# Nanobody mutants against the CheA HPt domain

The starting design is a nanobody (VHH) that lies across the helices of the HPt domain of the chemotaxis protein CheA from Borreliella burgdorferi.

Target sequence: MEILDLENEELLGVFFEEAQNLVDILEENIMSLEDDPNNSDTIDEIFRAAHTLKGSSASLDMMELSDFTHIVEDVFDAIRDGKVNINNDLVDLLLSSLDVIKEMLALR

Starting nanobody: QVQLQESGGGLVQPGGSLRLSCAASGFTFSNYAMSWVRQAPGEGREWVSSITGREGIAYYADSVKGRFTIARDNVKNTLYLLMDSLKSDDTAVYYCARSFLAFSRDYDSWGQGTQVTVSS

Folding the sequences together gives this model.
Amino acid sequence: MEILDLENEELLGVFFEEAQNLVDILEENIMSLEDDPNNSDTIDEIFRAAHTLKGSSASLDMMELSDFTHIVEDVFDAIRDGKVNINNDLVDLLLSSLDVIKEMLALR
Amino acid sequence: QVQLQESGGGLVQPGGSLRLSCAASGFTFSNYAMSWVRQAPGEGREWVSSITGREGIAYYADSVKGRFTIARDNVKNTLYLLMDSLKSDDTAVYYCARSFLAFSRDYDSWGQGTQVTVSS
């Protein structure tokens, strides 16, 4: 994607800010499930945020991030379908995985 | 629950100025991109301006570039649109909208809108 000129560098900077924001959205909503695990609005928000992050990261060839968010998306799709139950162990696993993603974004 | 409430609309003469506000609650405001979208009578909704959550990077439609300024106050959870050099074509209901990405037009929450009328 190095077609560019100045506008590409600015676009990448905006992406990294927005990716960090999406990870914070994911973390905040996943944490709230500990206290309210059946909140469908929270589950939908997590799915939509993961879907958006997956698409954005794949477009920039950040495949580790895209692969992780794809897994998050699939887990929460299964939760919406009633196939997977949310519990504290799942929440802890997802939050630990997000911490790794945060470190990856910080090294950019 | 997400709430967005616009205010500050009104009647103004061409060349005048107006400042719109959007009070946000029910979410962590700084995590989301915010946008102004307007709708003139009998028209579809038109994107006006967007701003990123934390660093406040602003984007504008060509029709308003140089005349409008988007701003946000993440302490007060308020979005602003400062409108200068207003024209009759700016007459519309102005909506505040939330999205994950500043470049995205996939708004997940909307305010009820505030009317701006530019008339001689």

Numbering is sequential along each chain, not by an antibody scheme. In CDR3, binder F100 sits between helices, against target L22, I25, E45, R48, A49 and T52. CDR1 meets target I25, E28 and E45, while CDR2 faces target V14, E17, N21 and D24.

All structures and outcomes here come from computation, not from experiment. Mutations are always in the binder, and each mutant is built on and compared with the current lead, initially the starting design.

## T28H+Y32K

In CDR1, T28 hydrogen-bonds to target E28, while Y32 rests on target I25 and hydrogen-bonds to target E45. The mutant comes out behind in the prediction. K32 forms a salt bridge with target E45 but leaves I25, and H28 only grazes target E28. The new charge pair probably cannot repay the lost packing and hydrogen bonding.

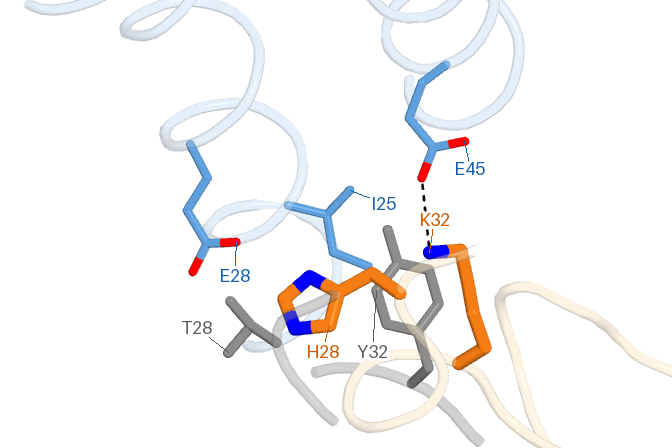
Y32K and T28H beside target I25, E28 and E45, with old side chains gray, new ones orange and target residues blue. Only one of the repeated predictions is pictured each time, with dashes for its possible hydrogen bonds; the text goes by what most predictions agree on, which may be fewer bonds.

## T52V+R54H+F100M

Binder T52 hydrogen-bonds to target E17, R54 engages target E17, N21 and D24, and F100 occupies the groove between helices. The modelled interface improves, making this the current lead. V52 lies against target E17 and E18, H54 retains the bond to target N21, and M100 preserves the groove contacts. No single mutation can be credited.

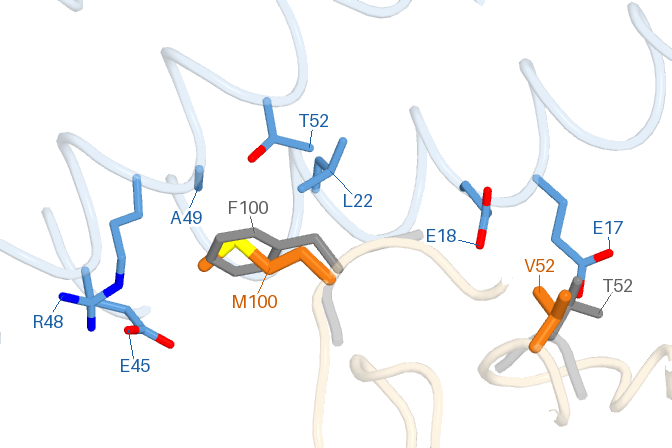
F100M and T52V with target E17, E18, L22, E45, R48, A49 and T52.

## E55R+M100F+A102V

E55 sits against the like-charged target E17 and makes a backbone hydrogen bond with it. M100 fills the groove, and A102 has a backbone bond to target E18. This mutant underperforms badly in silico and has no reliable placement. Phenylalanine fits the groove in the starting design, so suspicion falls on R55 or the branched V102.

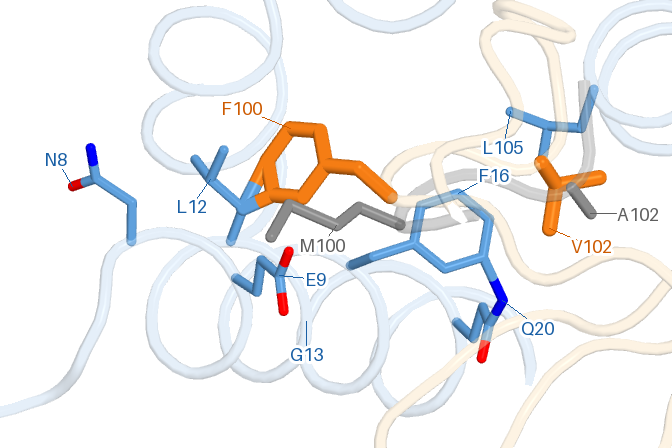
M100F and A102V, with the old binder overlaid on the new pose, near target E9, L12, F16 and Q20.

## G53S+M100A

G53 lightly brushes target E17 and N21, and M100 reaches target L22, I25 and A49 in the groove. The pair is predicted to bind far worse, with no dependable pose. Alanine probably leaves the groove unfilled, though serine may also disturb CDR2.

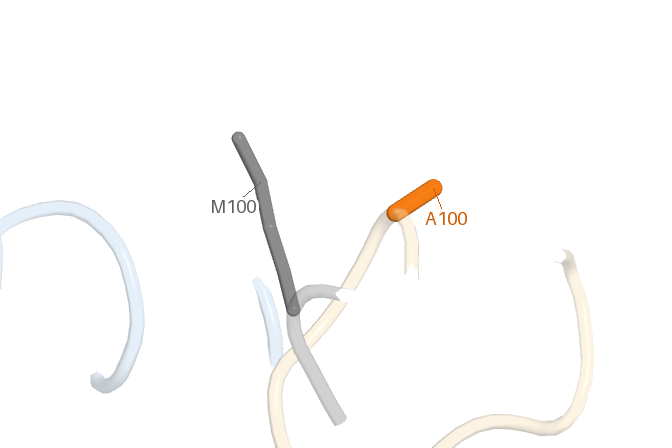
M100A, with the old binder overlaid on the new pose and no target residue close enough to draw.

## V52Y+H54K+L101K

V52 contacts target E17 and E18, H54 bonds to target N21, and L101 leans on target E18 and T52. The prediction puts this mutant far behind and leaves its position uncertain. Tyrosine may crowd CDR2, or lysine may be costly to bury where leucine sat.

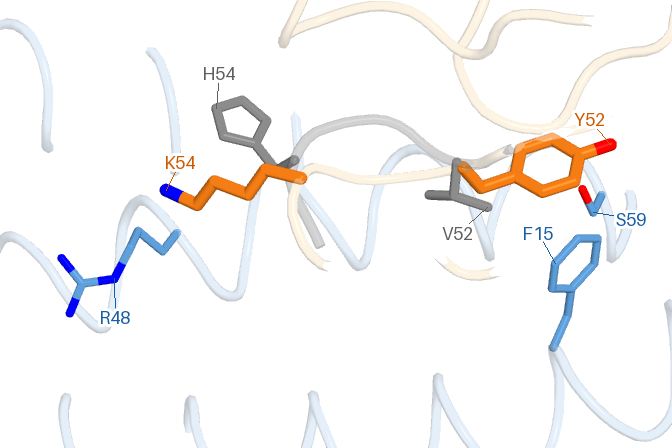
V52Y and H54K, with the old binder superposed on the new pose, near target F15, R48 and S59.

## E55K+I57T+M100F+F103Y

E55 lies against target E17, which I57 scarcely reaches; M100 is in the groove, and F103 touches target V14. The modelled interface deteriorates. K55 stays beside target E17 without the backbone bond, T57 hydrogen-bonds to that glutamate, and F100 holds the groove. Y103 spreads over the target's N-terminal segment, while H54 loses its bond to target N21. These mixed changes do not clearly explain the result.

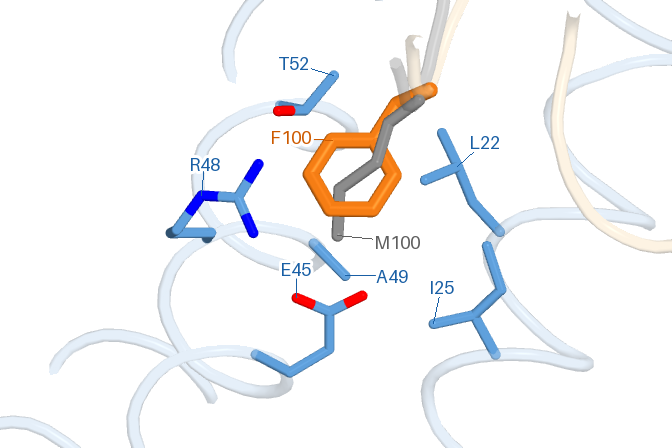
M100F among target L22, I25, E45, R48, A49 and T52.

## N31L+G53A+E55G

N31 rests on target I25, G53 skims target E17 and N21, and E55 has packing and a backbone bond with target E17. In silico, the mutant underperforms. L31 still meets target I25 and A53 adds little, but G55 has no stable partner, and H54 switches from target N21 to E17. A rearranged, looser CDR2 may be responsible.

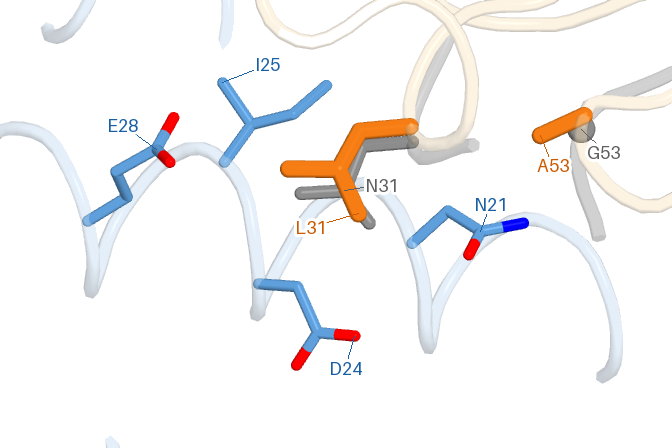
N31L and G53A beside target N21, D24, I25 and E28.

## M100F+L101F

M100 occupies the groove, and its neighbour L101 touches target E18 and T52. Predicted binding is worse. F100 keeps the groove contacts and F101 extends to target F15, L22 and S56, but H54 and E55 lose their hydrogen bonds to target N21 and E17. The cost in CDR2 may outweigh the wider aromatic contact.

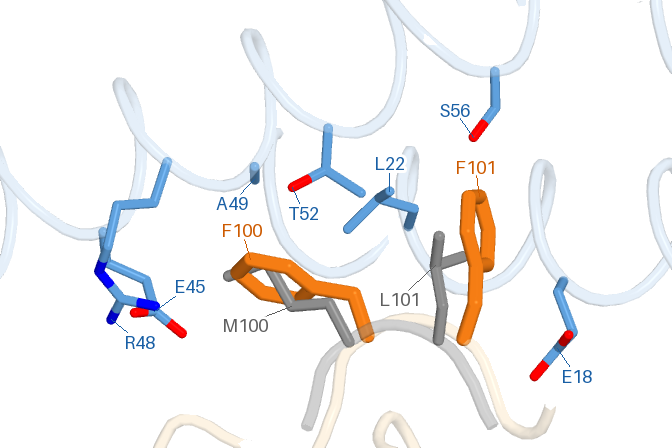
M100F and L101F with target E18, L22, E45, R48, A49, T52 and S56.

## H54E+L101N

H54 hydrogen-bonds to target N21, and L101 covers target E18 and T52. The mutant falls far behind in the prediction, without a trustworthy pose. Glutamate is plausibly repelled by target E17 and D24, while asparagine removes nonpolar surface from CDR3.

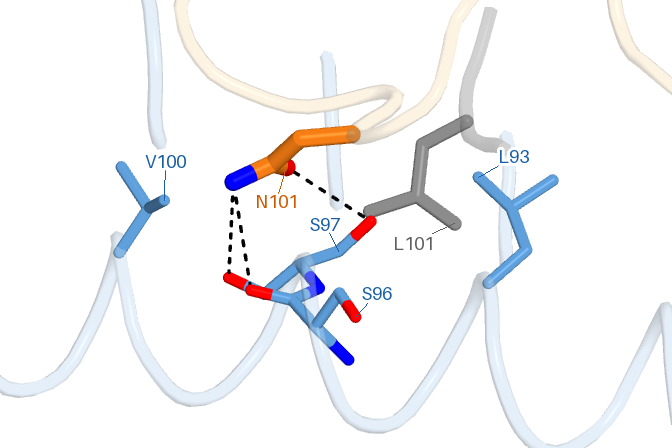
L101N, with the old binder overlaid on the new pose, near target L93, S96, S97 and V100.

## N31R+M100F

N31 touches target I25, which also lines the groove around M100. The modelled interface deteriorates sharply. R31 gains a salt bridge to target E28 and F100 fills the groove, but H54 loses its bond to target N21 and E55 its hold on target E17. The long arginine may shift CDR2, although the contacts hardly explain so large a drop.

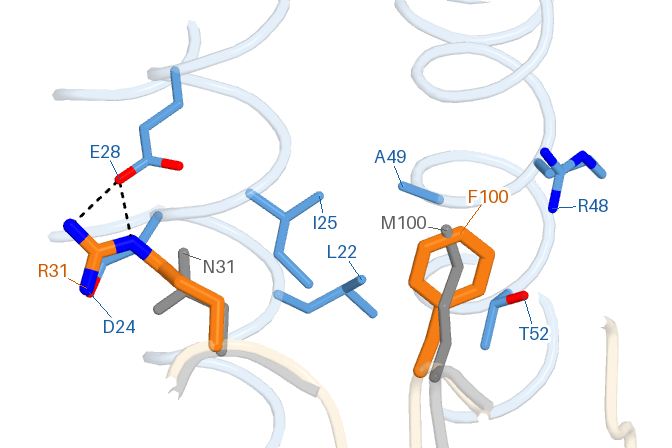
M100F and N31R with target L22, D24, I25, E28, R48, A49 and T52.

## Y32I+H54S+I57N+F103K

Y32 engages target I25 and E45, H54 bonds to target N21, I57 grazes target E17, and F103 lies on target V14. This combination is predicted to bind much worse, and its placement is unresolved. Losing both aromatic rings and the histidine probably removes too much support at once.

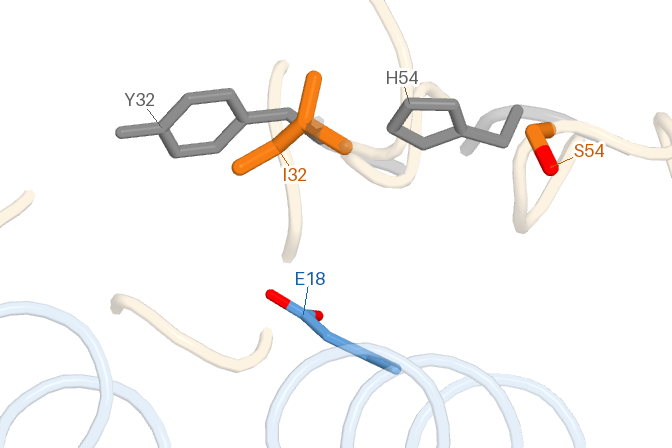
Y32I and H54S, with the old binder superposed on the new pose, near target E18.

## N31L+V52T+I57T+M100F

N31 contacts target I25, V52 meets target E17 and E18, I57 only just reaches target E17, and M100 sits in the groove. The mutant outperforms the current lead in silico and replaces it.

L31 spans target D24 and I25, binder T52 touches target E18, T57 hydrogen-bonds to target E17, and F100 keeps the groove contacts. Binder W47 and F103 also pick up target L4. The added packing and hydrogen bonding probably help, but N31L, I57T and M100F each appear in mutants that fall behind, so context seems to matter.

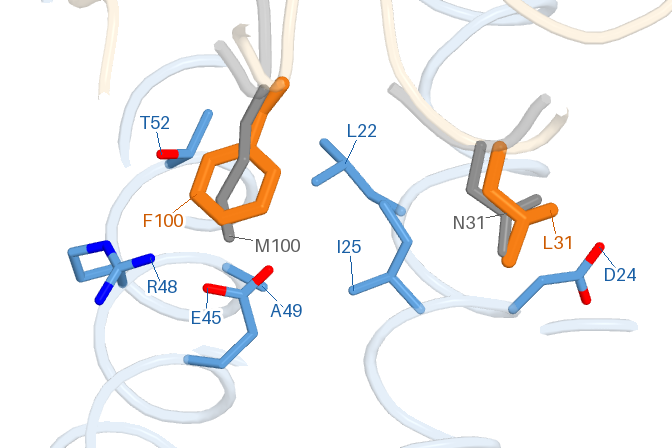
M100F and N31L with target L22, D24, I25, E45, R48, A49 and T52.

## L31N+F103Y+D108L

L31 covers target D24 and I25. F103 touches target L4, L6 and V14 and pairs with the L4 backbone, while D108 forms a salt bridge with target R48 near target E45. The mutant comes out behind in the prediction. N31 retains only target I25, Y103 moves to target M1, I3 and E18, and L108 makes little contact. Any of these changes could contribute.

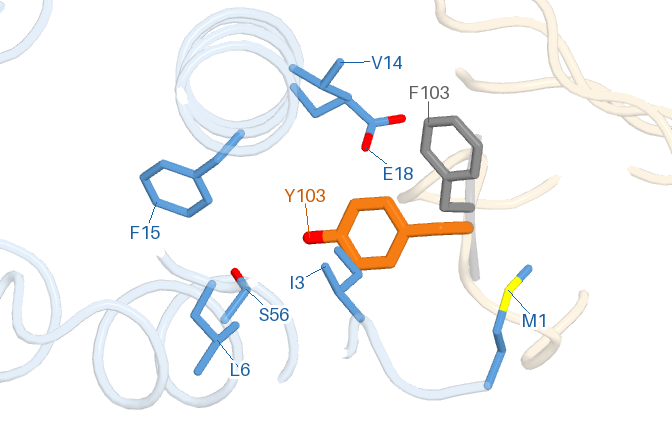
F103Y among target M1, I3, L6, V14, F15, E18 and S56.

## L101F+R105P

L101 lies against target E18, L22 and T52, and R105 against target E2. Predicted binding is essentially unchanged, so the current lead stays. F101 adds target S56 and P105 touches target M1, but the hydrogen bonds from T57 to target E17 and from F103 to target L4 disappear. Gains and losses may cancel.

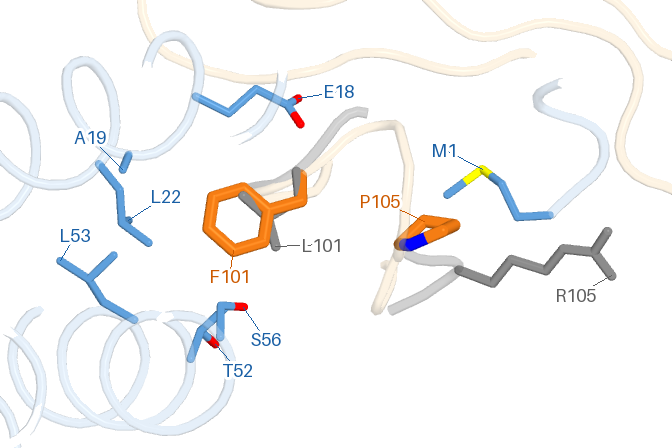
L101F and R105P with target M1, E18, L22, T52 and S56.

## L101Y+D108Q

L101 contacts target E18, L22 and T52; D108 pairs with target R48 but lies close to the like-charged target E45. The mutant comes out slightly ahead in the prediction and becomes the current lead.

Y101 additionally reaches target F15, A19 and S56, hydrogen-bonding to the serine. Q108 gives up both the salt bridge and the repulsion. A ring with a polar tip plausibly suits this serine-edged patch, though neither mutation is tested alone. Lost bonds to target E17 and L4 may limit the gain.

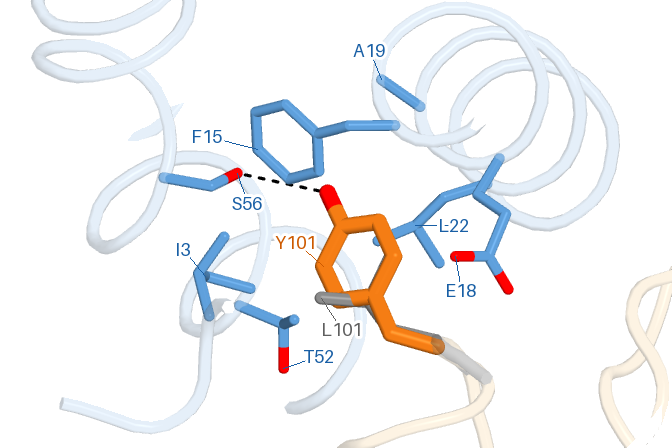
L101Y beside target I3, F15, E18, A19, L22, T52 and S56.

## T52K+G53Q+F100Y+A102K

Binder T52 and A102 both contact target E18, G53 brushes target N21, and F100 fills the groove. The mutant underperforms by a wide margin in silico, and no convincing pose emerges. Long side chains may not fit where small ones sat, and the groove may not accept a hydroxyl.

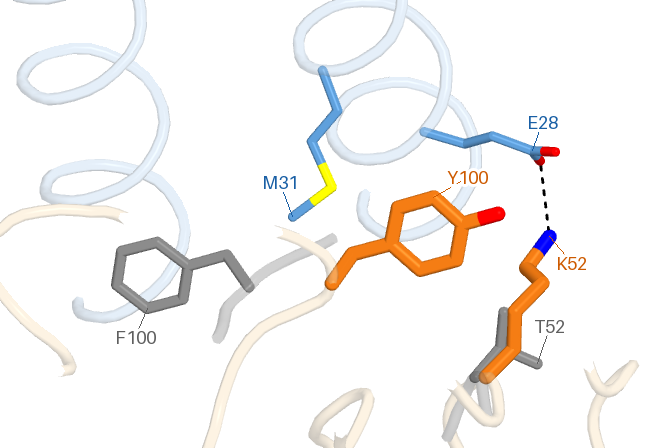
F100Y and T52K, with the old binder overlaid on the new pose, near target E28 and M31.

## H54R+Y101L

H54 bonds to target N21, and Y101 covers the patch around target F15, L22 and S56. The prediction is about level, and the current lead is kept. R54 holds target N21 and adds a salt bridge to target D24, while L101 retreats to target E18 and T52. The salt bridge may offset the lost packing, or both differences may be small.

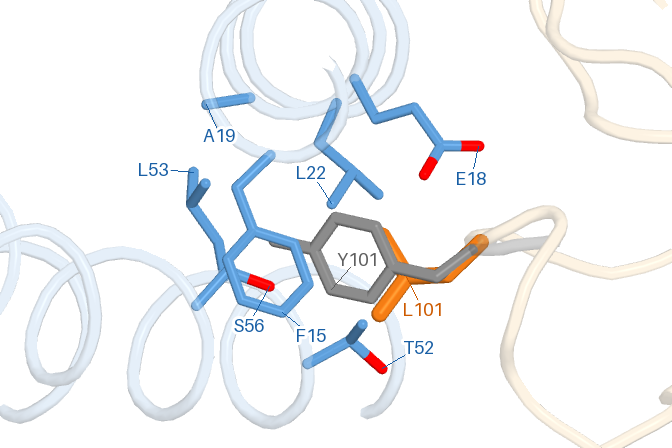
Y101L beside target F15, E18, A19, L22, T52, L53 and S56.

## N31L+R54H+I57T+L101Y+D108Q

These net mutations give the best design overall, the lead obtained with L101Y+D108Q. It is predicted to bind far better than the start, and its interface is modelled with confidence.

Final nanobody: QVQLQESGGGLVQPGGSLRLSCAASGFTFSLYAMSWVRQAPGEGREWVSSITGHEGTAYYADSVKGRFTIARDNVKNTLYLLMDSLKSDDTAVYYCARSFYAFSRDYQSWGQGTQVTVSS

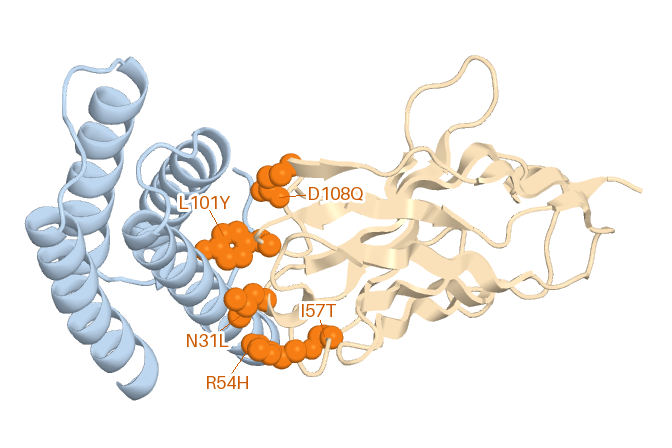
The whole final complex, with the target pale blue, the binder pale orange and side chains that differ from the start as orange spheres.

The predictions favor a hydrophobic anchor in CDR3. Binder position 100 takes phenylalanine or methionine in the groove lined by target L22, I25 and A49. Position 101 suits leucine or tyrosine, with tyrosine also able to bond to target S56. Every lead keeps F103 and the small A102, whose backbone bonds to target E18.

Around this core, the favored CDR1 places L31 and Y32 over target I25, with hydrogen bonds from T28 to target E28 and from Y32 to target E45. Binder R98 also pairs with that E45. In CDR2, the predictions favor compact threonine or valine at 52, glycine at 53, and histidine or arginine at 54 to bond with target N21.

The changes to avoid are inferred from combined mutations: alanine at 100, lysine or asparagine at 101, extra bulk at 52, 53 or 102, and replacement of Y32 or F103. Although the target face is acidic, added positive charge is no shortcut, since mutants with K32 or R31 gain salt bridges and still fall behind in the prediction.